Researcher: The target is a DUF3168 domain-containing protein from Eggerthellaceae, possibly just one domain of it. The site spans several strands and their neighboring loops, and the binder is a nanobody.

Target sequence: MDARELRRLLLETGMEVHYGHFTGDHPMPYLTYREVGTRDMSADNRALVRTRRWDIDLYTRGKQPEASAKVEALLDAHGIRFSATEYEAADGAFLQTVYEVRLMA

Starting nanobody: QVQLVESGGGLVQAGGSLRLSCAVSGRTLDDYDVGWFRQAPGKEREFVATIQWGLGDTLYADSVKGRFTISRDTAKNMVFLQMNSLKIEDTALYYCAVIRGIAIRGGKVTVSYVYWGQGTQVTVSS

Folding the sequences together gives this model.
């Protein structure tokens, strides 16, 4: 799955979707996605399996279980395993839920 | 345990340059942004610049675009801020930070952060 395919998938949630850093004030909830690294498995100095590490960030005003459920149901429906961690903005302006995923290249 | 040590601050005349450094220890940074914030006396801490550790994407506050450059040395686990064409308004305590999320709310860049440094003073004189 590449970045265009991931973006198409996330748009099914009905939220705005933005790659990487963003420059605008966006209505919450919204999603961002960015690649954070590539991990390969190799034999004989060649990659056997290539995975890409992605963060899918959900930004909400406070805790919004319905928004989280949409993202998680979408990932589950496509067999994408994830781990989730919540981070709160220092001034309480947003809650960030980070879904860490590994996708085959 | 994570430690951030800033250095390179000092006194400089307007129009001059300084280079700040931040050494990060105790954590791999691949999942984080590392950045610089500043706080002038009597003002709120404000965003200056970040760099995504893994892929090197950068973000700058409008007030510093074209004058400041953020960079990283992944081998040394260090982040740098090259500050050119310094103005009196750039006088502040500059903090290094390891950051997880960045959002704009009400026209202001706000972050979720994981760790802050102690800061290094930059003073720009006329």
């Amino acid at each position: 799955m590449d970045a265009r395919e991931l973006r198409r998938l996330l748009l099914e949630t009905g939220m705005e979707v933005h790659y990487g850093h963003f420059t605008g004030d966006h209505p919450m909830p919204y999603l961002t996605y960015r690649e954070v690294g590539t991990r390969d498995m190799s034999a004989d100095n060649r990659a056997l399996v290539r995975t890409r590490r992605w963060d899918i960030d959900l930004y909400t005003r406070g805790k919004q279980p319905e928004a989280s459920a949409k993202v998680e149901a979408l990932l589950d429906a496509h067999g994408i395993r994830f781990s989730a961690t919540e981070y709160e903005a220092a001034d309480g302006a947003f809650l960030q839920t980070v879904y860490e995923v590994r996708l085959m290249a | 345990q994570v430690q951030l040590v800033e250095s390179g601050g000092g006194l400089v005349q307007a129009g001059g340059s300084l280079r700040l450094s931040c050494a990060v220890s105790g954590r791999t940074l691949d999942d984080y942004d590392v950045g610089w914030f500043r706080q002038a006396p009597g003002k709120e801490r404000e965003f200056v610049a970040t760099i995504q550790w893994g892929l090197g994407d950068t973000l700058y506050a409008d007030s510093v675009k074209g004058r400041f450059t953020i960079s990283r040395d992944t081998a040394k686990n260090m982040v740098f801020l090259q500050m050119n064409s310094l103005k009196i308004e750039d006088t502040a305590l500059y903090y290094c930070a390891v950051i997880r999320g960045i959002a704009i709310r009400g026209g202001k860049v706000t972050v979720s952060y994981v760790y802050w440094g102690q800061g290094t003073q930059v003073t720009v004189s006329s």

Numbering is sequential along each chain, with no antibody scheme. How does the nanobody sit?

Modeller: Every structure and outcome here is a computed prediction, not a laboratory measurement. In CDR1, D31 and D33 form salt bridges with target R53 and R34, while CDR2 meets target R34 and E35. In CDR3, R100 pairs with target D55 and E100, and the following residues reach the target loops carrying D25 and F94. Each round is compared with the baseline, the best design so far.

Researcher: Round 1 is D31->Y/Y32->L/D33->E, all in CDR1. How does it fare?

Modeller: It is disfavored by the calculation. The variant cannot be placed reliably, so its contacts are unknown. Tyrosine removes the charge that paired with target R53, and glutamate lengthens the side chain facing target R34. Either could matter, as could replacing Y32, though it had no consistent target contact.

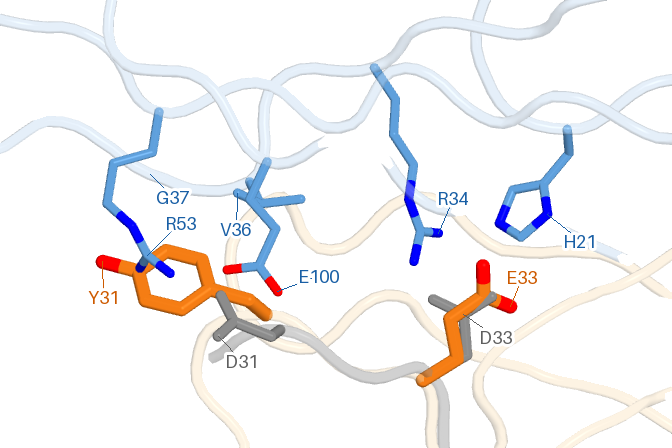
D31->Y and D33->E laid onto the earlier pose near target R34, R53 and E100, with old side chains gray, new ones orange and target residues blue. Each close-up shows one of several predicted models, with close polar atoms joined by dashes; a bond that most other predictions lack is treated as absent in the text.

Researcher: What about D30->M, also in CDR1?

Modeller: The calculation is indifferent, and the baseline stays. Aspartate only grazes target V36 and R53, and methionine does the same. The position seems too peripheral for this swap of charge for hydrophobicity to count.

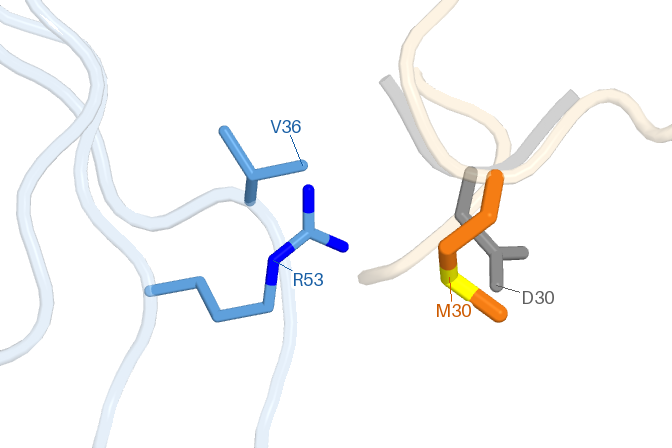
D30->M beside target V36 and R53.

Researcher: Round 3 is R100->Q/T110->Y, both in CDR3.

Modeller: It comes out about level and is not kept. The pose changes, however. R100 had two salt bridges and lay against target Y87 and V98, whereas glutamine sits against target F22 and makes a backbone hydrogen bond with H18. T110 rested on target F94, but tyrosine finds no lasting partner. The tie therefore says little about these residues in the original pose.

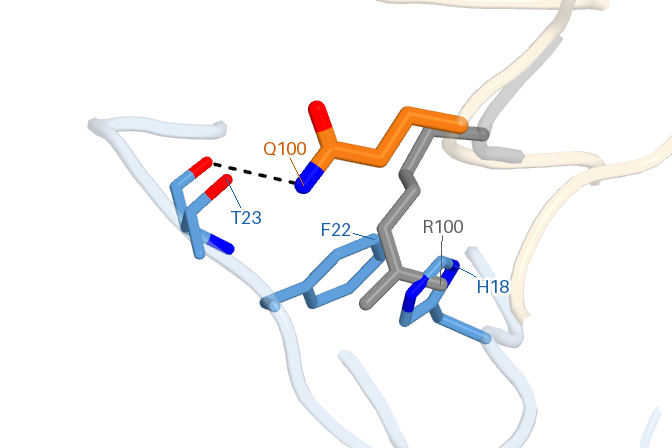
R100->Q near target H18, F22 and T23, with the old binder laid onto the new pose.

Researcher: And G101->H/G106->R in the same loop?

Modeller: The calculation disfavors the pair, and no dependable pose emerges. G101 lay lightly against target Y59 and Q96, and the G106 backbone hydrogen-bonded to target D25. Glycine allows tight fits and unusual backbone angles, so large side chains may crowd or reshape the loop. We cannot tell which mutation is responsible.

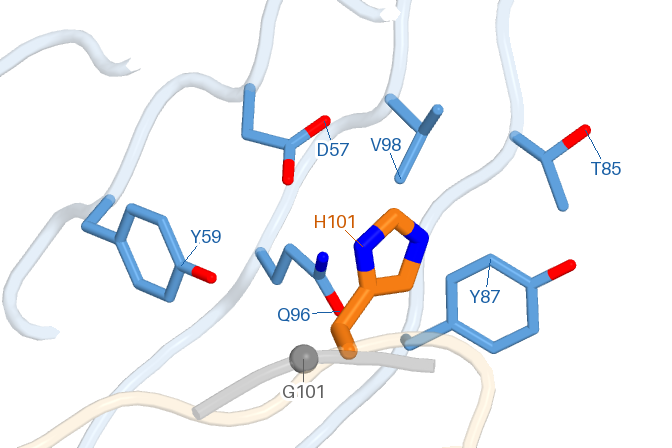
G101->H laid onto the earlier pose, near target Y59, Y87, Q96 and V98.

Researcher: Round 5 tries L55->P in CDR2.

Modeller: It is neither favored nor disfavored. Leucine rested against target E35, while proline only skims E35 and G37. Elsewhere, binder L59 and I102 gain contact with target F22 and H21 respectively, and binder I104 loses target T23. These shifts may cancel, and leucine stays.

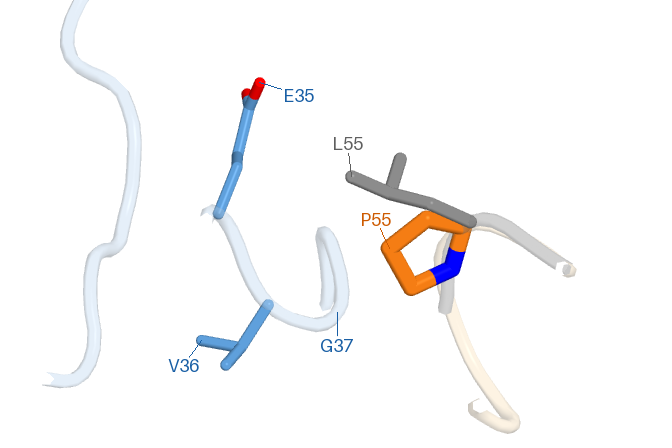
L55->P beside target E35, V36 and G37.

Researcher: What happens with Q52->Y/R100->Q/Y113->E, spanning CDR2 and CDR3?

Modeller: This combination is disfavored, with no trustworthy placement. Q52 lay along target R34 and hydrogen-bonded to the E35 backbone, R100 paired with two target acids, and Y113 touched target A90. Disturbing all three may be too much, but R100->Q also appeared in a tie, so it cannot simply take the blame.

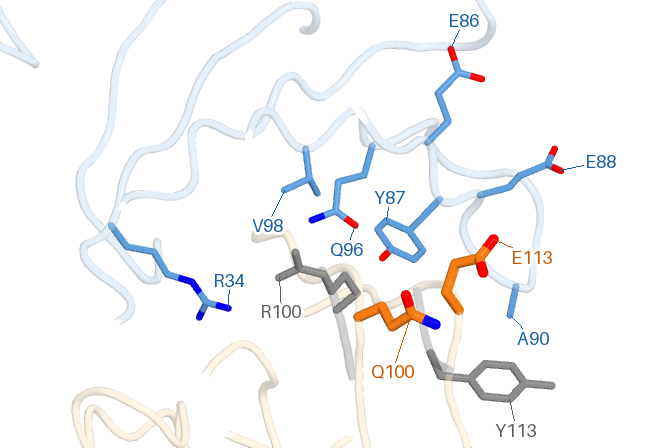
R100->Q and Y113->E laid onto the earlier pose, near target R34, Y87, E88 and A90.

Researcher: Round 7 is T110->S alone, in CDR3.

Modeller: The calculation favors it, making it the new baseline. Serine keeps the contact with target F94 and adds a hydrogen bond to target D91. Both side chains carry a hydroxyl, so shedding threonine's methyl group plausibly lets it turn toward the aspartate.

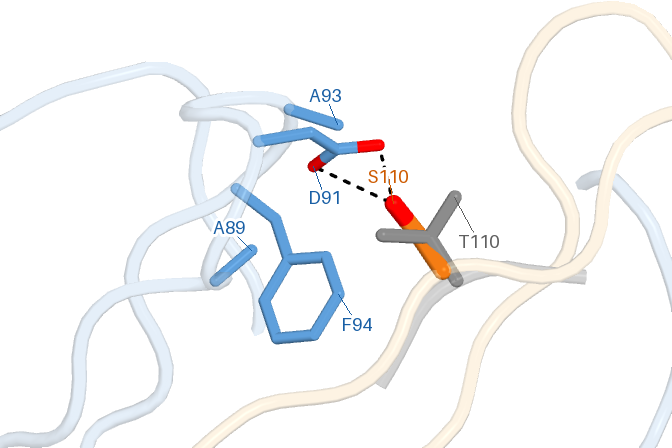
T110->S beside target D91, A93 and F94.

Researcher: How about I102->F, in CDR3?

Modeller: There is no clear change, so it is not adopted. Isoleucine only brushed target H21, F22 and Y59, while the phenylalanine ring settles against H21. Binder D31 also moves away from the like-charged target E100. However, binder R105 loses its salt bridge to target D25 and its hydrogen bond to the H26 backbone, perhaps offsetting those gains.

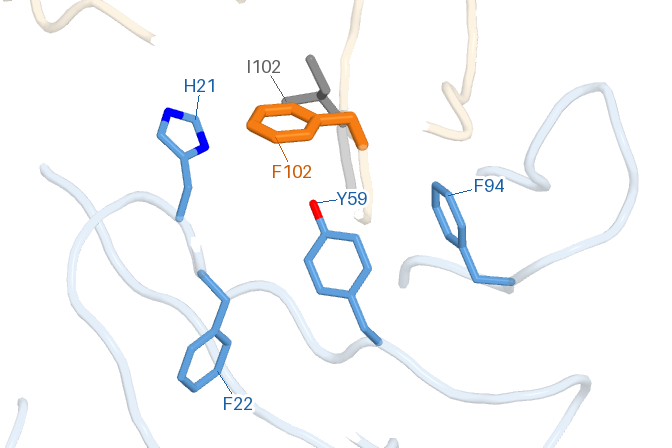
I102->F among target H21, F22, Y59 and F94.

Researcher: Round 9 combines R100->L/S110->Y in CDR3.

Modeller: It is disfavored by the calculation, and the nanobody adopts a different pose. Leucine cannot replace arginine's salt bridges to target D55 and E100, and makes only a backbone hydrogen bond with target H18. Tyrosine loses serine's contacts with target D91 and F94. As in round 3, changing both positions seems to dislodge the original arrangement.

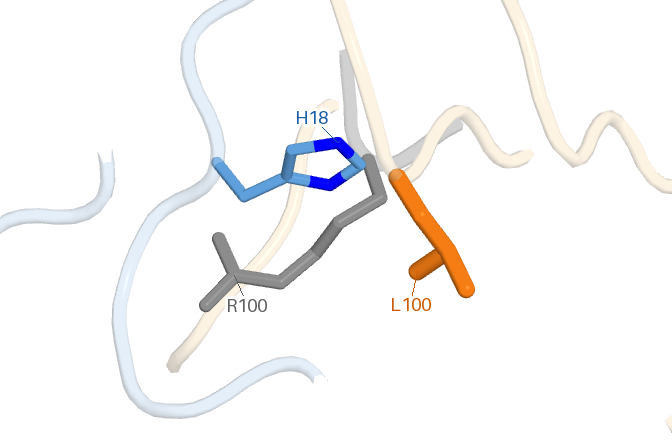
R100->L near target H18, with the old binder laid onto the new pose.

Researcher: And Q52->Y/S110->Y, in CDR2 and CDR3?

Modeller: The calculation disfavors this pair. Y52 lies against target R34 and V36 but lacks glutamine's hydrogen bond to the E35 backbone. Y110 covers target A93 and F94 but gives up the bond to D91. Binder R105 shifts from target D25 and H26 toward R61 and A93, and binder R100 leaves target V98. The added aromatic surface apparently fails to repay the lost polar contacts.

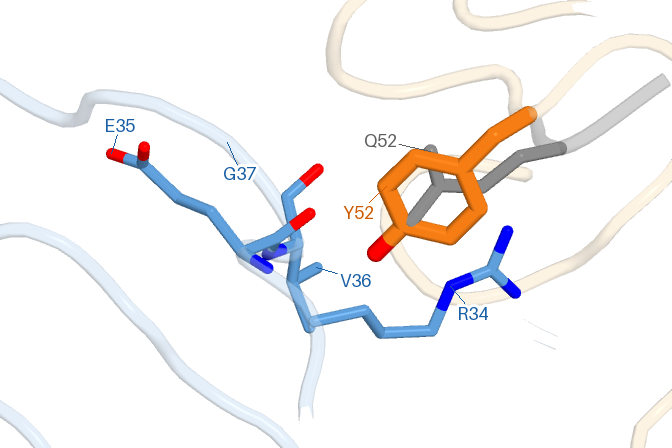
Q52->Y beside target R34, E35, V36 and G37.

Researcher: Round 11 is Y113->I, toward the end of CDR3.

Modeller: It is strongly disfavored, and the binder can no longer be positioned with confidence. In the baseline, this tyrosine leans on target Y87. Isoleucine branches close to the backbone and might disturb the loop, but that single contact does not explain so large a drop.

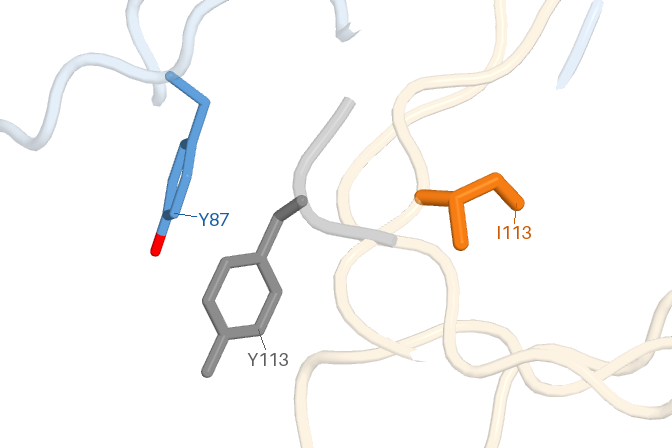
Y113->I laid onto the earlier pose beside target Y87.

Researcher: What of D30->E/I104->Y/R105->V, across CDR1 and CDR3?

Modeller: The result is roughly a tie, and the baseline stands. E30 remains peripheral, and Y104 meets target F22, G24 and D25 just as isoleucine did. Valine gives up arginine's bonds to target D25 and H26, but escapes the positive target R61 and nestles against A93 and F94. Binder G106 also loses its bond to target D25. Hydrophobic contact and reduced repulsion may balance those losses.

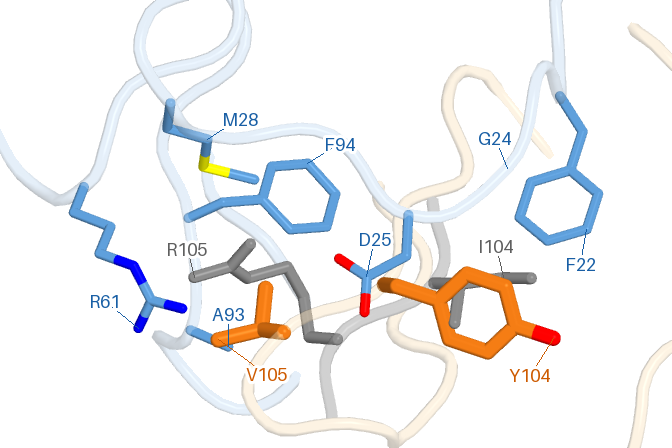
R105->V and I104->Y near target F22, D25, R61, A93 and F94.

Researcher: Round 13 brings G54->S/I102->F/Y113->G, in CDR2 and CDR3.

Modeller: The trio is favored by the calculation and becomes the baseline. Where glycine hardly reached target V36, serine contacts it and hydrogen-bonds to its backbone. F102 again meets target H21. G113 largely withdraws from target Y87, and binder S112 moves against that ring. Since I102->F alone was neutral, the gain probably involves the other mutations. It also shows that tyrosine at 113 is dispensable here, so round 11 may reflect isoleucine's shape.

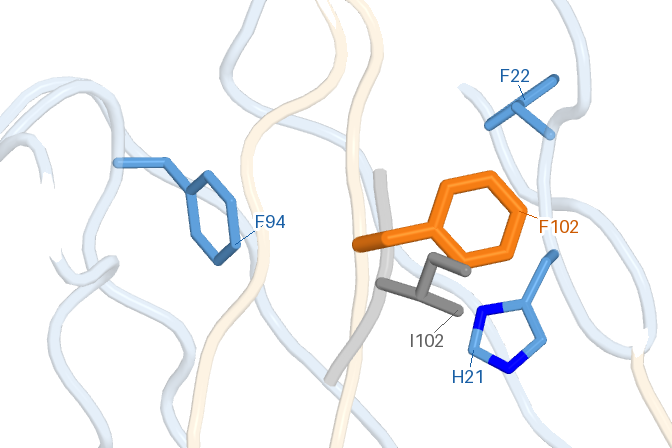
I102->F near target H21, F22 and F94.

Researcher: How does R100->M/R105->W/G106->N do, all within CDR3?

Modeller: The calculation disfavors it heavily. None of the new residues holds a consistent target contact. Previously R100 paired with target D55, R105 lay against target M28 and R61, and the G106 backbone bonded to target D25. Binder D33, Q52 and L55 also lose their hold on target R34 and E35, with L55 moving to target Y19. The disruption is widespread and cannot be assigned to one mutation.

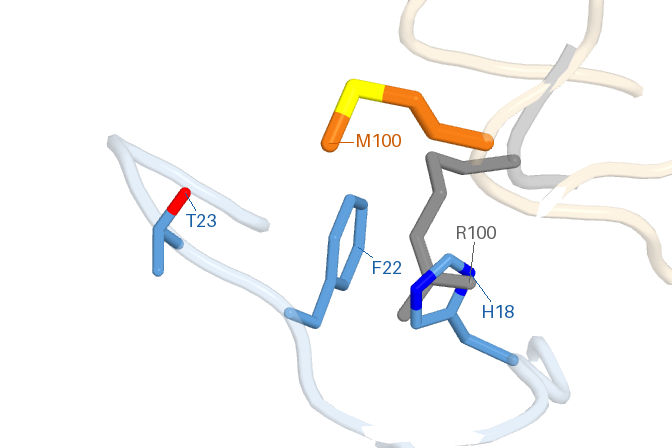
R100->M near target H18, F22 and T23, with the old binder laid onto the new pose.

Researcher: Round 15 is S54->Y/I104->Y, in CDR2 and CDR3.

Modeller: This pair is favored, and both mutations enter the baseline. Y54 trades serine's bond to the target V36 backbone for one to T38, and its ring stretches along E35, V36 and G37. Y104 adds target F22 to the T23, G24 and D25 that isoleucine touched. Binder D31 and G107 gain backbone hydrogen bonds with target R34 and D25 respectively, while binder L55 leaves target E35. Broad rings plausibly suit these surfaces, though neither mutation is tested alone.

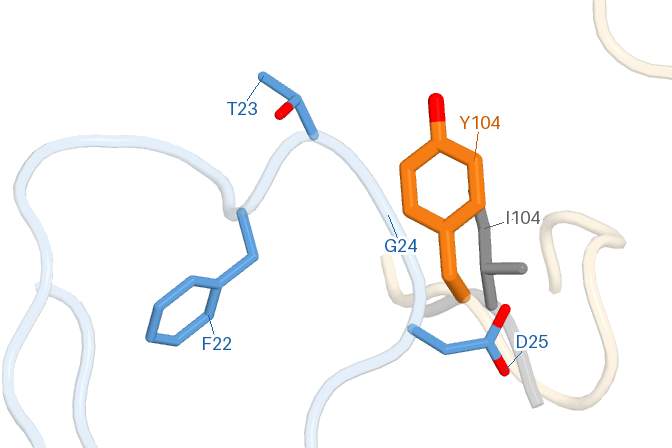
I104->Y against target F22, T23, G24 and D25.

Researcher: And D30->N/F102->M, in CDR1 and CDR3?

Modeller: It is disfavored by the calculation and dropped. N30 grazes target V36 as aspartate did. Methionine keeps the backbone hydrogen bond with target Y59 but loses the ring's contact with H21. Binder Q52, Y54 and G106 lose their hydrogen bonds to target E35, T38 and D25. Position 30 tolerated other changes, so F102->M is the likelier cause, although isoleucine served about as well as phenylalanine earlier.

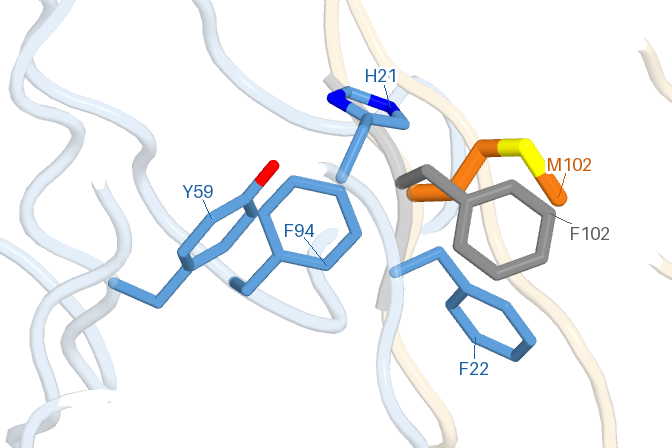
F102->M among target H21, F22, Y59 and F94.

Researcher: Which design is best overall?

Modeller: The one from round 15, carrying G54->Y/I102->F/I104->Y/T110->S/Y113->G. The calculation strongly favors it over the start, and its predicted interface is confident.

Final nanobody: QVQLVESGGGLVQAGGSLRLSCAVSGRTLDDYDVGWFRQAPGKEREFVATIQWYLGDTLYADSVKGRFTISRDTAKNMVFLQMNSLKIEDTALYYCAVIRGFAYRGGKVSVSGVYWGQGTQVTVSS

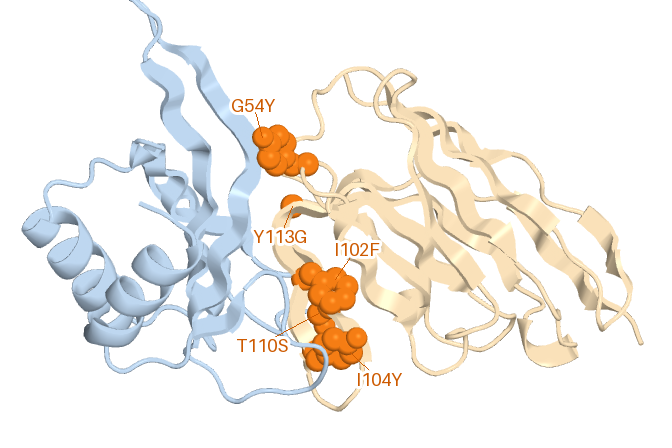
The whole final complex, with the target pale blue, the binder pale orange and side chains that differ from the start as orange spheres.

Researcher: What does this target want from a binder?

Modeller: Across the strands, the predictions favor complementary charges: binder D31 and D33 facing target R53 and R34, and binder R100 facing target D55 and E100. Every variant replacing R100 shifted, lost or largely abandoned the pose, though always with other mutations present. Glutamine at binder 52 supplies a hydrogen bond to the target E35 backbone.

Around that core, they favor aromatic rings in combination: binder Y54 along target E35 to T38, F102 against target H21, and Y104 over target F22 to D25. They also favor small residues in CDR3, with G101 and G106 bonding through their backbones to target Q96 and D25, and S112 beside target Y87. The clearest single gain is a serine at binder 110, reaching target D91.

Binder positions 30 and 55 look more forgiving, and 105 accepted valine in one combination. The predictions argue against isoleucine at 113 and, less directly, against tyrosine at 52 or 110 and bulky replacements for G101 and G106.